# A nanobody interface with a Fictibacillus kinase

The target is a kinase from Fictibacillus, or possibly one domain of it. Its binding site joins a loop, Asp52 to Glu58, with a helical stretch from Arg110 to Asp121. The loop presents the hydrophobic Pro54, Phe55 and Phe56, while the helix is rich in polar and charged side chains.

Target sequence: MTEHKKLVLASYKTGQYIGEAEDERNQMVLFKVLAVVSHPWQGDLHNPKQADVPFFQERRALSYGERTWVPIHTIKEYGEKPPEYKESLRTALSNYINKLKEDNSDWAKRSLECLYQLEKDYKFD

Starting nanobody: QVQLQESGGGLVQPGGSLRLSCAASGFTGSIEAMGWFRQAPGKEREFVAASQWRTGKLNYADSVKGRFTISTDNAKNTVYLQMNSLNSGDTAVYYCAANIVRRVGEGGARYTTYWGQGTQVTVSS

In silico complex, binder last:
Amino acid sequence: MTEHKKLVLASYKTGQYIGEAEDERNQMVLFKVLAVVSHPWQGDLHNPKQADVPFFQERRALSYGERTWVPIHTIKEYGEKPPEYKESLRTALSNYINKLKEDNSDWAKRSLECLYQLEKDYKFD
Amino acid sequence: QVQLQESGGGLVQPGGSLRLSCAASGFTGSIEAMGWFRQAPGKEREFVAASQWRTGKLNYADSVKGRFTISTDNAKNTVYLQMNSLNSGDTAVYYCAANIVRRVGEGGARYTTYWGQGTQVTVSS
């Protein structure tokens, strides 16, 4: 029985997170989110970085404490104290917005529209 | 409330034809794309065809190319799927999907995909 869960980095649908590995089954790990490292890409994951897709989707970061199954080969040990979730999300979002502002593609423009709305949804105030 | 109303499903013999319709109502903003997905029993929902309304671009799954034709009546917020040369592999519930964008101020936009309730298509002799 694991009493103190191992801290790991995990990727999930283009987002990257710090969290706890809580369980393992069939090459999958149950991952509990504690912080955000990289904000998810917007649009269509089957056609990455393309605006010219029929179903361009807004994609929010996983929430604090949210659990999801991730493939075991996509995780790495994390040896530091996790940052506070809301500050980590704010930083990850701000970094991604600033990166996209330097990209003139139609994909970046549509992505920024989604991220500005998500910024309001996250309620950093 | 956004509604997608499908019609035109039914029972047809192999080699036959059906025409599906889907009308969108109750939305604010603009339609970026409308299209069709299908789901056979015990299988995952799969893409069939889409029309990107801003560009006029059409997309088809390989399994339906040459047999299915998507078209639109933008004034009626309606998408059609003409299905010809039907075979047993086309038996499924067909779902209409619409990707709708709403501008929300300060550079933000909400991209949302809405789904219809589905219409049954059955191909049997």
């Amino acid at each position: 029985m694991t009493e103190h869960k191992k801290l790991v980095l995990a990727s999930y649908k283009t987002g990257q997170y710090i969290g706890e590995a809580e369980d393992e089954r069939n090459q999958m790990v149950l991952f509990k989110v504690l912080a955000v490292v990289s904000h998810p890409w917007q649009g269509d994951l089957h056609n990455p970085k393309q605006a010219d897709v029929p179903f361009f989707q807004e994609r929010r970061a996983l929430s604090y404490g949210e659990r999801t199954w991730v493939p075991i080969h996509t995780i790495k040990e994390y040896g530091e104290k996790p940052p506070e979730y809301k500050e980590s999300l704010r930083t990850a979002l701000s970094n991604y917005i600033n990166k996209l502002k330097e990209d003139n593609s139609d994909w970046a423009k549509r992505s920024l529209e989604c991220l500005y709305q998500l910024e309001k949804d996250y309620k950093f105030d | 409330q956004v509604q997608l109303q499908e019609s035109g499903g039914g029972l047809v013999q192999p080699g036959g034809s059906l025409r599906l319709s889907c009308a969108a109502s109750g939305f604010t903003g603009s339609i970026e794309a409308m299209g069709w997905f299908r789901q056979a029993p015990g299988k995952e929902r799969e893409f069939v065809a889409a029309s990107q309304w801003r560009t006029g671009k059409l997309n088809y799954a390989d399994s339906v190319k040459g047999r299915f034709t998507i078209s639109t009546d933008n004034a009626k917020n309606t998408v059609y799927l003409q299905m010809n040369s039907l075979n047993s592999g086309d038996t499924a519930v067909y779902y209409c999907a619409a990707n709708i964008v709403r501008r929300v101020g300060e550079g933000g936009a909400r991209y949302t995909t809405y789904w219809g309730q589905g219409t049954q298509v059955t191909v049997s002799s």

All structures and binding outcomes here are computed, and none has been tested by experiment. Residues are numbered sequentially along each chain, without an antibody numbering scheme. Swaps are always in the binder, and each mutant is compared with the baseline, the best design so far.

## Contacts with the loop and helix

Probably, A50V+R110T+T113S leaves the binder holding the target far less tightly. No reliable complex emerges. In the baseline, binder Ala50 and Thr113 lie against target Phe55, and binder Arg110 forms salt bridges with target Glu58 and Asp121. Threonine cannot replace that charge, a plausible cost, although the other swaps may contribute.

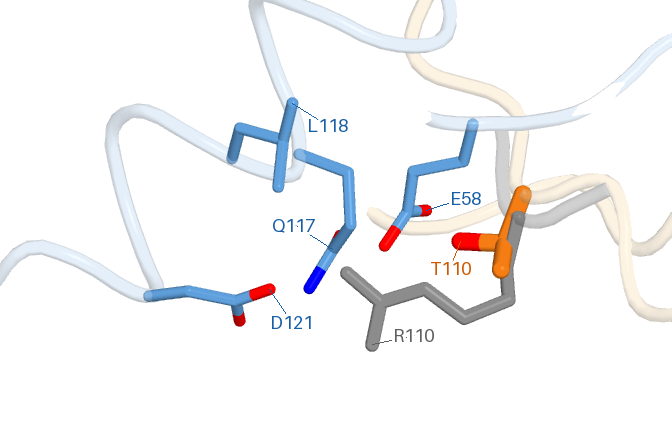
R110T laid onto the earlier pose near target Glu58 and Asp121, with the old side chain gray, the new one orange and target residues blue. Here and below, any dashes link polar atoms that lie close in one sampled model; the discussion ignores those that don't recur across predictions.

Assuming the binder acquires V104L+A109L, the modelled complex is much less stable. Binder Leu104 still meets target Gln117, but Leu109 loses alanine's backbone hydrogen bond to target Glu113. Polar links to target Asp52, Phe56 and Arg110 also disappear, suggesting that the added bulk shifts the whole binder.

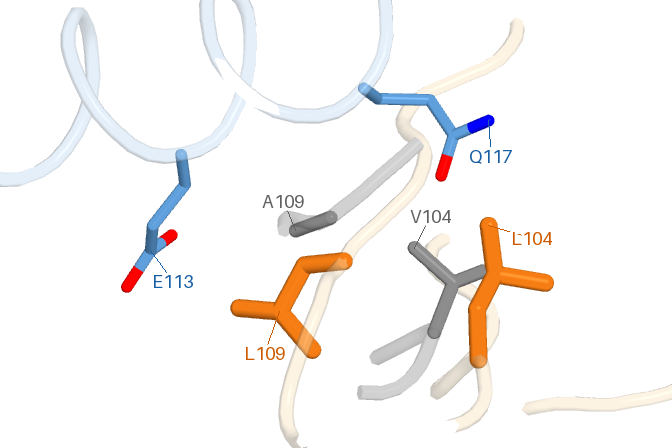
V104L and A109L with target Glu113 and Gln117.

N99P+G107L+G108N is predicted to weaken binding greatly, and gives no dependable pose. Binder Asn99 normally rests on target Phe55 and hydrogen-bonds to the Phe56 backbone, while the glycines only graze the helix. Proline removes that bond, and all three swaps restrict the backbone, so the binder's CDR3 loop may no longer fit.

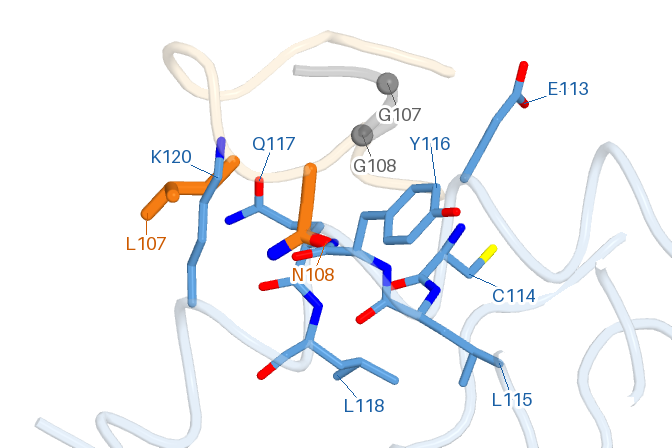
G107L and G108N laid onto the earlier pose beside target Glu113, Tyr116 and Gln117.

With G35A+A97Q, the binder probably grips much less tightly, and its placement becomes uncertain. Binder Ala97 originally contacts target Phe55, with Gly35 just within reach. Enlarging both may crowd out the ring.

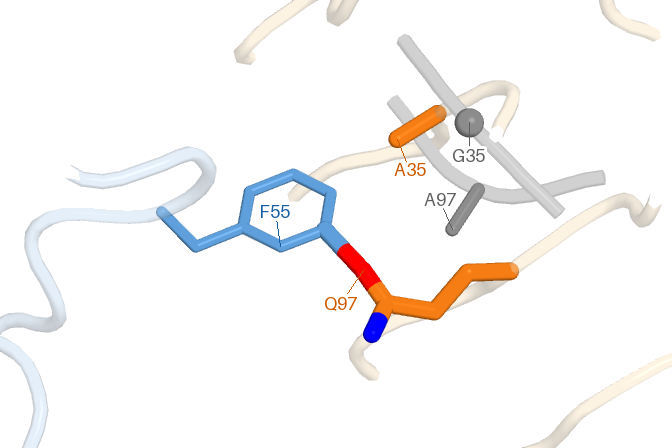
G35A and A97Q with target Phe55.

## The groove beside target Phe56

Given Q52R+Y111R, the complex is expected to be far less stable. Binder Arg52 turns a hydrogen bond with target Asp52 into a salt bridge. Binder Arg111 pairs with target Glu113, but gives up tyrosine's packing on Phe56 and Cys114 and approaches the like-charged target Arg110. Binder Arg103 loses its own bridge to Glu113, and hydrogen bonds to target Phe56 and Lys120 vanish. The new ion pairs apparently fail to repay these losses.

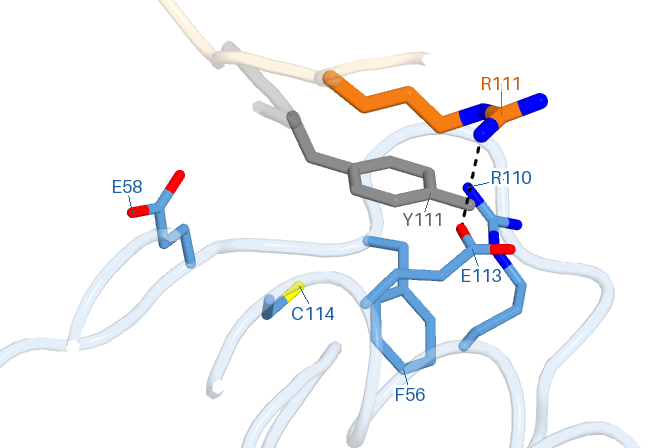
Y111R with target Phe56, Arg110, Glu113 and Cys114.

A97G+G107N+Y111F weakens predicted binding. Binder Asn107 reaches target Tyr116, but Gly97 retreats from target Phe55. Binder Phe111 stays against target Phe56 and Cys114 but, lacking a hydroxyl, cannot hydrogen-bond to Glu113. Polar links to target Lys120 also go, so the cost may be spread across the interface.

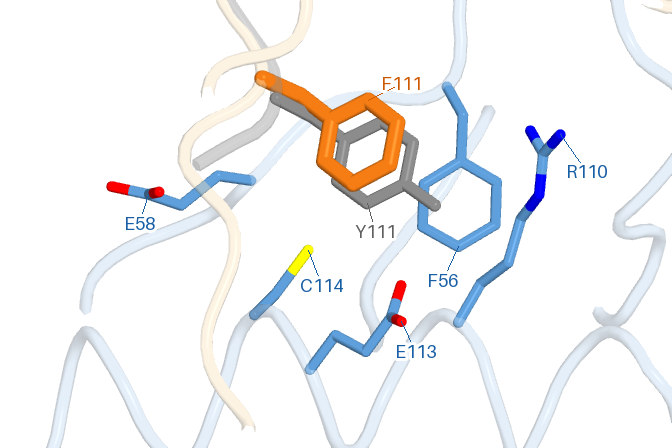
Y111F with target Phe56, Arg110, Glu113 and Cys114.

## CDR3 along the target helix

G105I probably tightens binding. Binder Gly105 offered a backbone hydrogen bond to target Lys120, whereas isoleucine lies against the side chains of target Gln117 and Lys120. Covering their carbon-rich stems seems to outweigh losing both that bond and the salt bridge from binder Glu106 to Lys120. This mutant becomes the baseline.

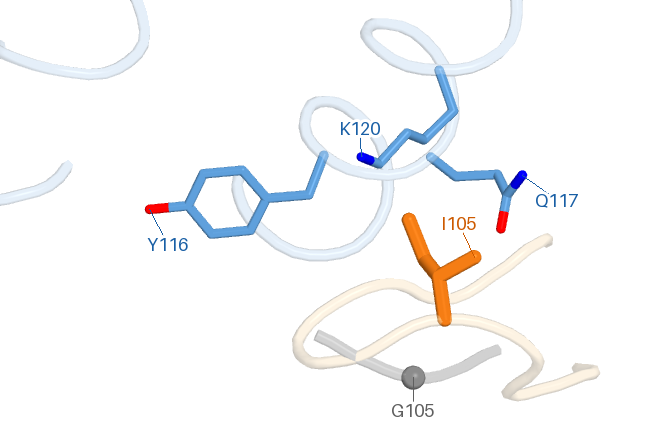
G105I with target Tyr116, Gln117 and Lys120.

If the binder takes on R103I, the predicted complex is much less stable, with no trustworthy pose. Binder Arg103 forms a salt bridge with target Glu113, which the shorter, uncharged isoleucine cannot make. As the swap stands alone, it shows that the arginine matters in the model, plausibly through this pairing.

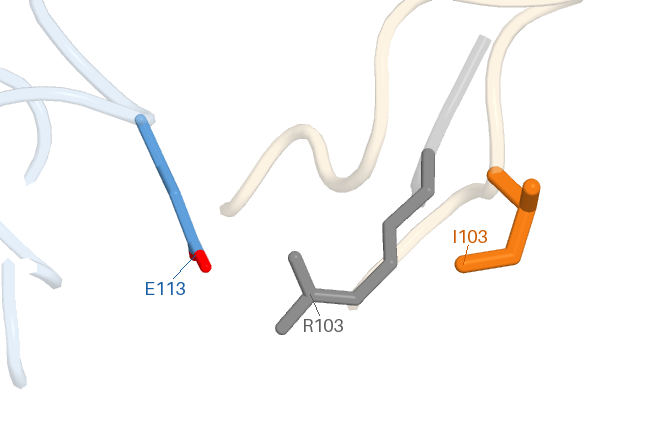
R103I with target Glu113.

G108S has essentially no effect on predicted binding. Binder Ser108 settles against target Tyr116 and Gln117, which glycine only brushed, and binder Arg110 regains packing on target Glu58. Binder Ile105, however, leaves Gln117. The changes appear to cancel, and the swap is not retained.

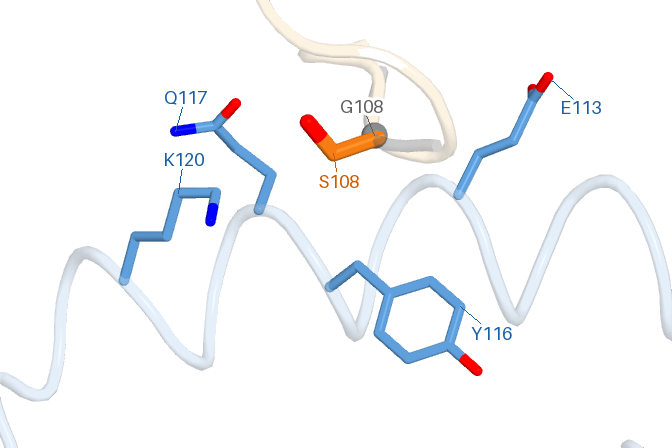
G108S with target Glu113, Tyr116, Gln117 and Lys120.

A97K+G108H+Y111Q probably loosens binding severely, and no convincing complex forms. It puts a long, charged side chain by target Phe55, adds bulk by the helix, and removes the binder's ring from against target Phe56 and Cys114. Any of these could be responsible.

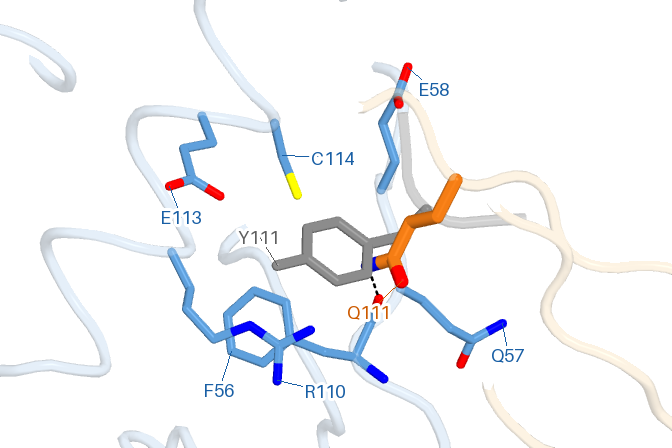
Y111Q with target Phe56, Arg110, Glu113 and Cys114.

## Around target Pro54 and Phe55

Assuming the binder gains A50G+N59L+A98S, the computed complex is less stable. Binder Leu59 extends asparagine's contact with target Pro54 to Val53, and Ser98 remains peripheral. Gly50 loses alanine's hold on target Pro54 and Phe55, and neighbouring contacts rearrange. The missing methyl group may leave a gap that the leucine cannot offset.

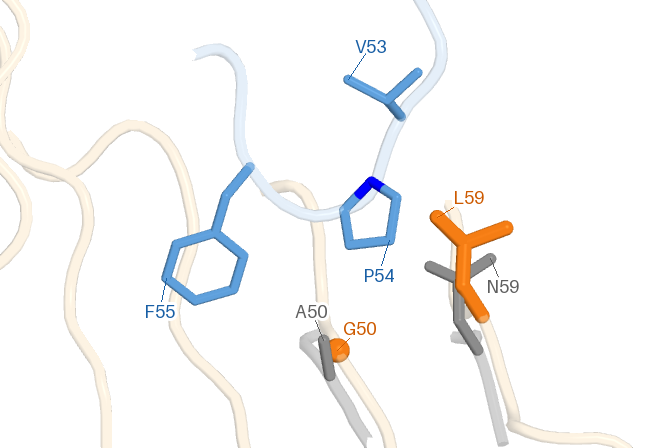
A50G and N59L with target Val53, Pro54 and Phe55.

N99R+G108M+T113A is expected to weaken binding sharply, and the binder finds no reliable position. Arginine at binder position 99 would bring bulk and charge to target Phe55 and Phe56, methionine could crowd the helix, and alanine shortens a Phe55 contact. Their effects cannot be separated.

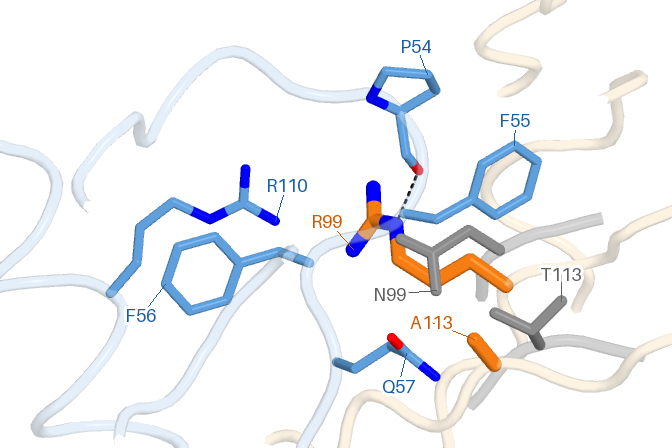
N99R and T113A with target Phe55, Phe56 and Arg110.

Q52R+G107E probably leaves the binder far less tightly bound, again without a credible pose. Binder Gln52 had hydrogen-bonded to target Asp52 beside Val53 and Pro54, while Gly107 skimmed the helix. Both mutants carrying Arg52 fare badly, hinting that it suits this spot poorly despite the nearby acid.

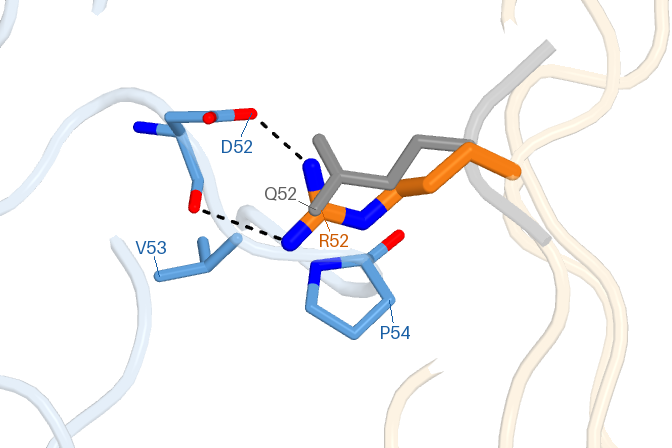
Q52R with target Asp52, Val53 and Pro54.

With N99L+I105T+G107E, the complex is predicted to be more stable. Binder Leu99 exchanges asparagine's hydrogen bond for packing against both target Phe55 and Phe56, a natural match for their rings. Binder Thr105 keeps Lys120 of the target but releases Gln117, and Glu107 reaches target Tyr116. Binder Arg110 and Tyr111 also gain contact with target Glu58. No single swap can be credited, and all three enter the baseline. Since Glu107 is accepted here, Arg52 looks the likelier problem in the previous mutant.

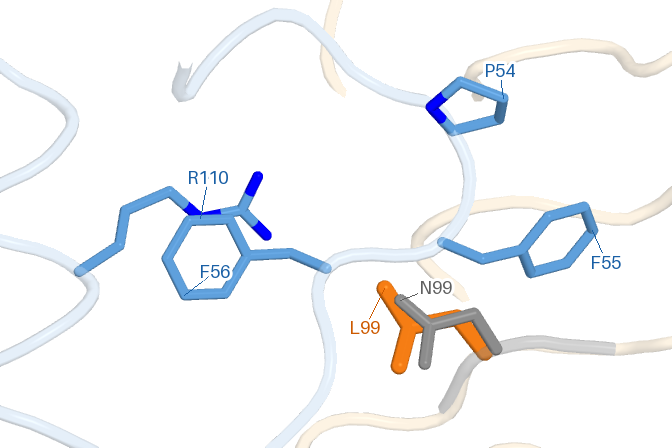
N99L with target Pro54, Phe55, Phe56 and Arg110.

## Target Glu58 and the helix face

Y111R+T113I leaves predicted binding about unchanged, and is not adopted. Binder Arg111 keeps tyrosine's packing on target Phe56 and Cys114 and adds backbone hydrogen bonds to the loop, but no longer bonds to Glu113 and sits near the positive target Arg110. Binder Ile113 meets target Phe55 and Gln57 more fully than threonine did. Arginine at 111 can therefore be accommodated, and its earlier result may reflect Q52R or the different baseline.

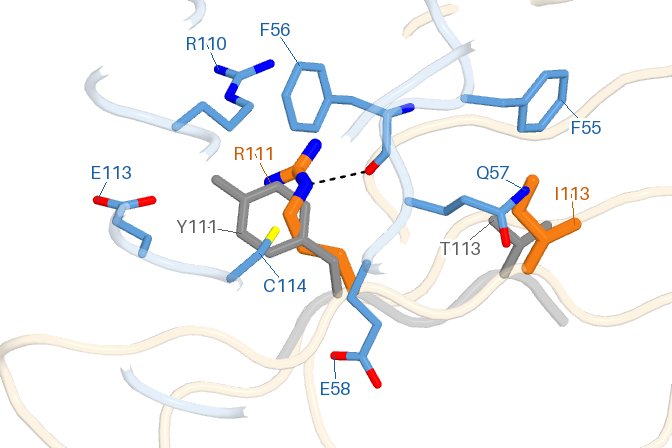
Y111R and T113I with target Phe55, Phe56, Gln57, Glu58 and Arg110.

N59T+E107L+R110Q probably makes binding much weaker, with no pose to rely on. The swaps alter contacts with target Pro54 and Tyr116 and remove the charge that pairs binder Arg110 with target Glu58 and Asp121. That charge is a likely factor, as in the first mutant, although Leu107 has also appeared only in heavy losses.

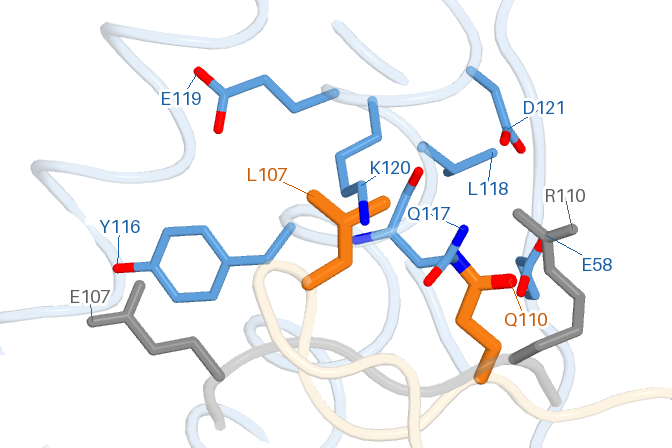
E107L and R110Q laid onto the earlier pose near target Glu58, Tyr116 and Asp121.

Should the binder acquire E107D+G108S, the modelled complex is more stable. Binder Asp107 preserves the contact with target Tyr116, while Ser108 lies against Tyr116 and Gln117 and hydrogen-bonds to target Lys120. Binder Ala109 loses some packing on target Glu113. Serine lacked its hydrogen bond when tried alone, so its value may depend on its neighbours. Both swaps join the baseline.

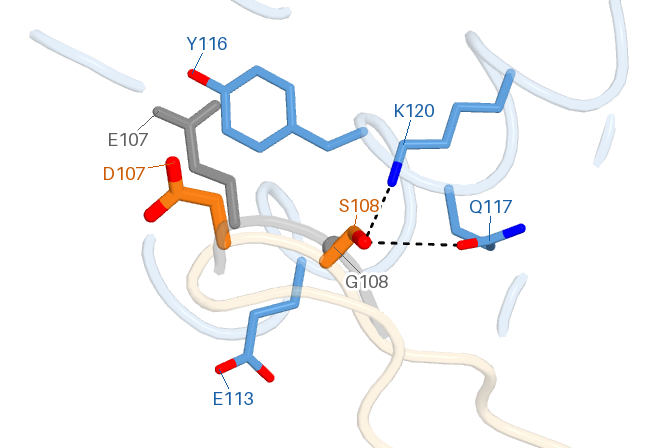
E107D and G108S with target Glu113, Tyr116, Gln117 and Lys120.

D107P makes no appreciable difference to predicted binding. Proline rests on target Tyr116 as aspartate did, and binder Ala109 recovers its packing on target Glu113. A negative charge therefore seems unnecessary here, and the baseline stands.

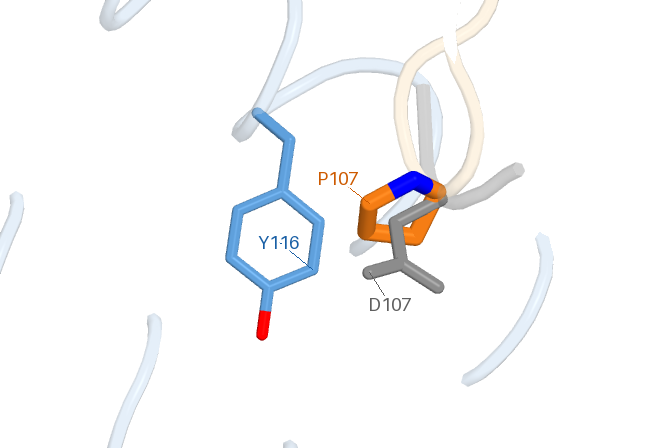
D107P with target Tyr116.

## What the target wants from a binder

The best design carries N99L+G105T+G107D+G108S. Its interface is modelled with confidence, and it is predicted to bind far better than the starting nanobody.

Final nanobody: QVQLQESGGGLVQPGGSLRLSCAASGFTGSIEAMGWFRQAPGKEREFVAASQWRTGKLNYADSVKGRFTISTDNAKNTVYLQMNSLNSGDTAVYYCAALIVRRVTEDSARYTTYWGQGTQVTVSS

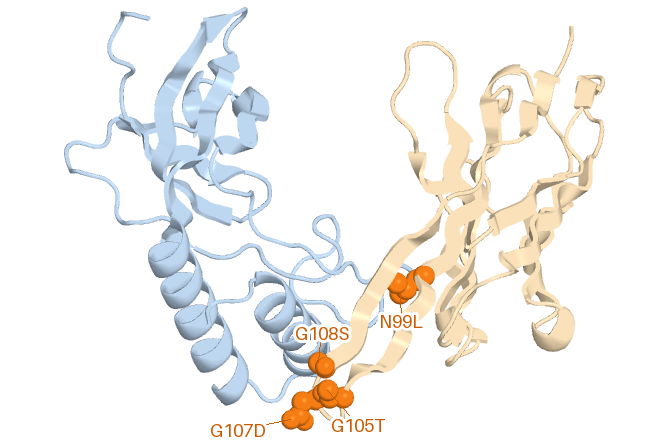
The whole final complex, with the target pale blue, the binder pale orange and side chains that differ from the start as orange spheres.

At the target loop, the predictions favor a close hydrophobic fit around Pro54, Phe55 and Phe56. The binder supplies this through Ala33, Phe37, Ala50, Ala97 and Leu99. Mutants that enlarge or shrink the alanines at 50 or 97 all lose ground, though always alongside other swaps. Binder Tyr111 bridges loop and helix, packing on target Phe56 and Cys114 and hydrogen-bonding to Glu113, and arginine matches it in one context only.

Around this core, the predictions favor keeping the charge pairs: binder Arg103 with target Glu113, binder Arg110 with target Glu58 and Asp121, binder Glu32 with target Arg110, and binder Lys57 with target Asp52. The evidence is most direct for Arg103, while Glu32 and Lys57 are never varied.

Along the helix, the favored binder residues offer modest packing against target Tyr116, Gln117 and Lys120: isoleucine or threonine at 105, aspartate, glutamate or proline at 107, and serine at 108. On the evidence of combined swaps, the models discourage arginine at binder position 52, proline or arginine at 99, leucine at 107, and bulky residues at 108 or 109. A new salt bridge is no guarantee of better predicted binding when existing contacts are lost with it.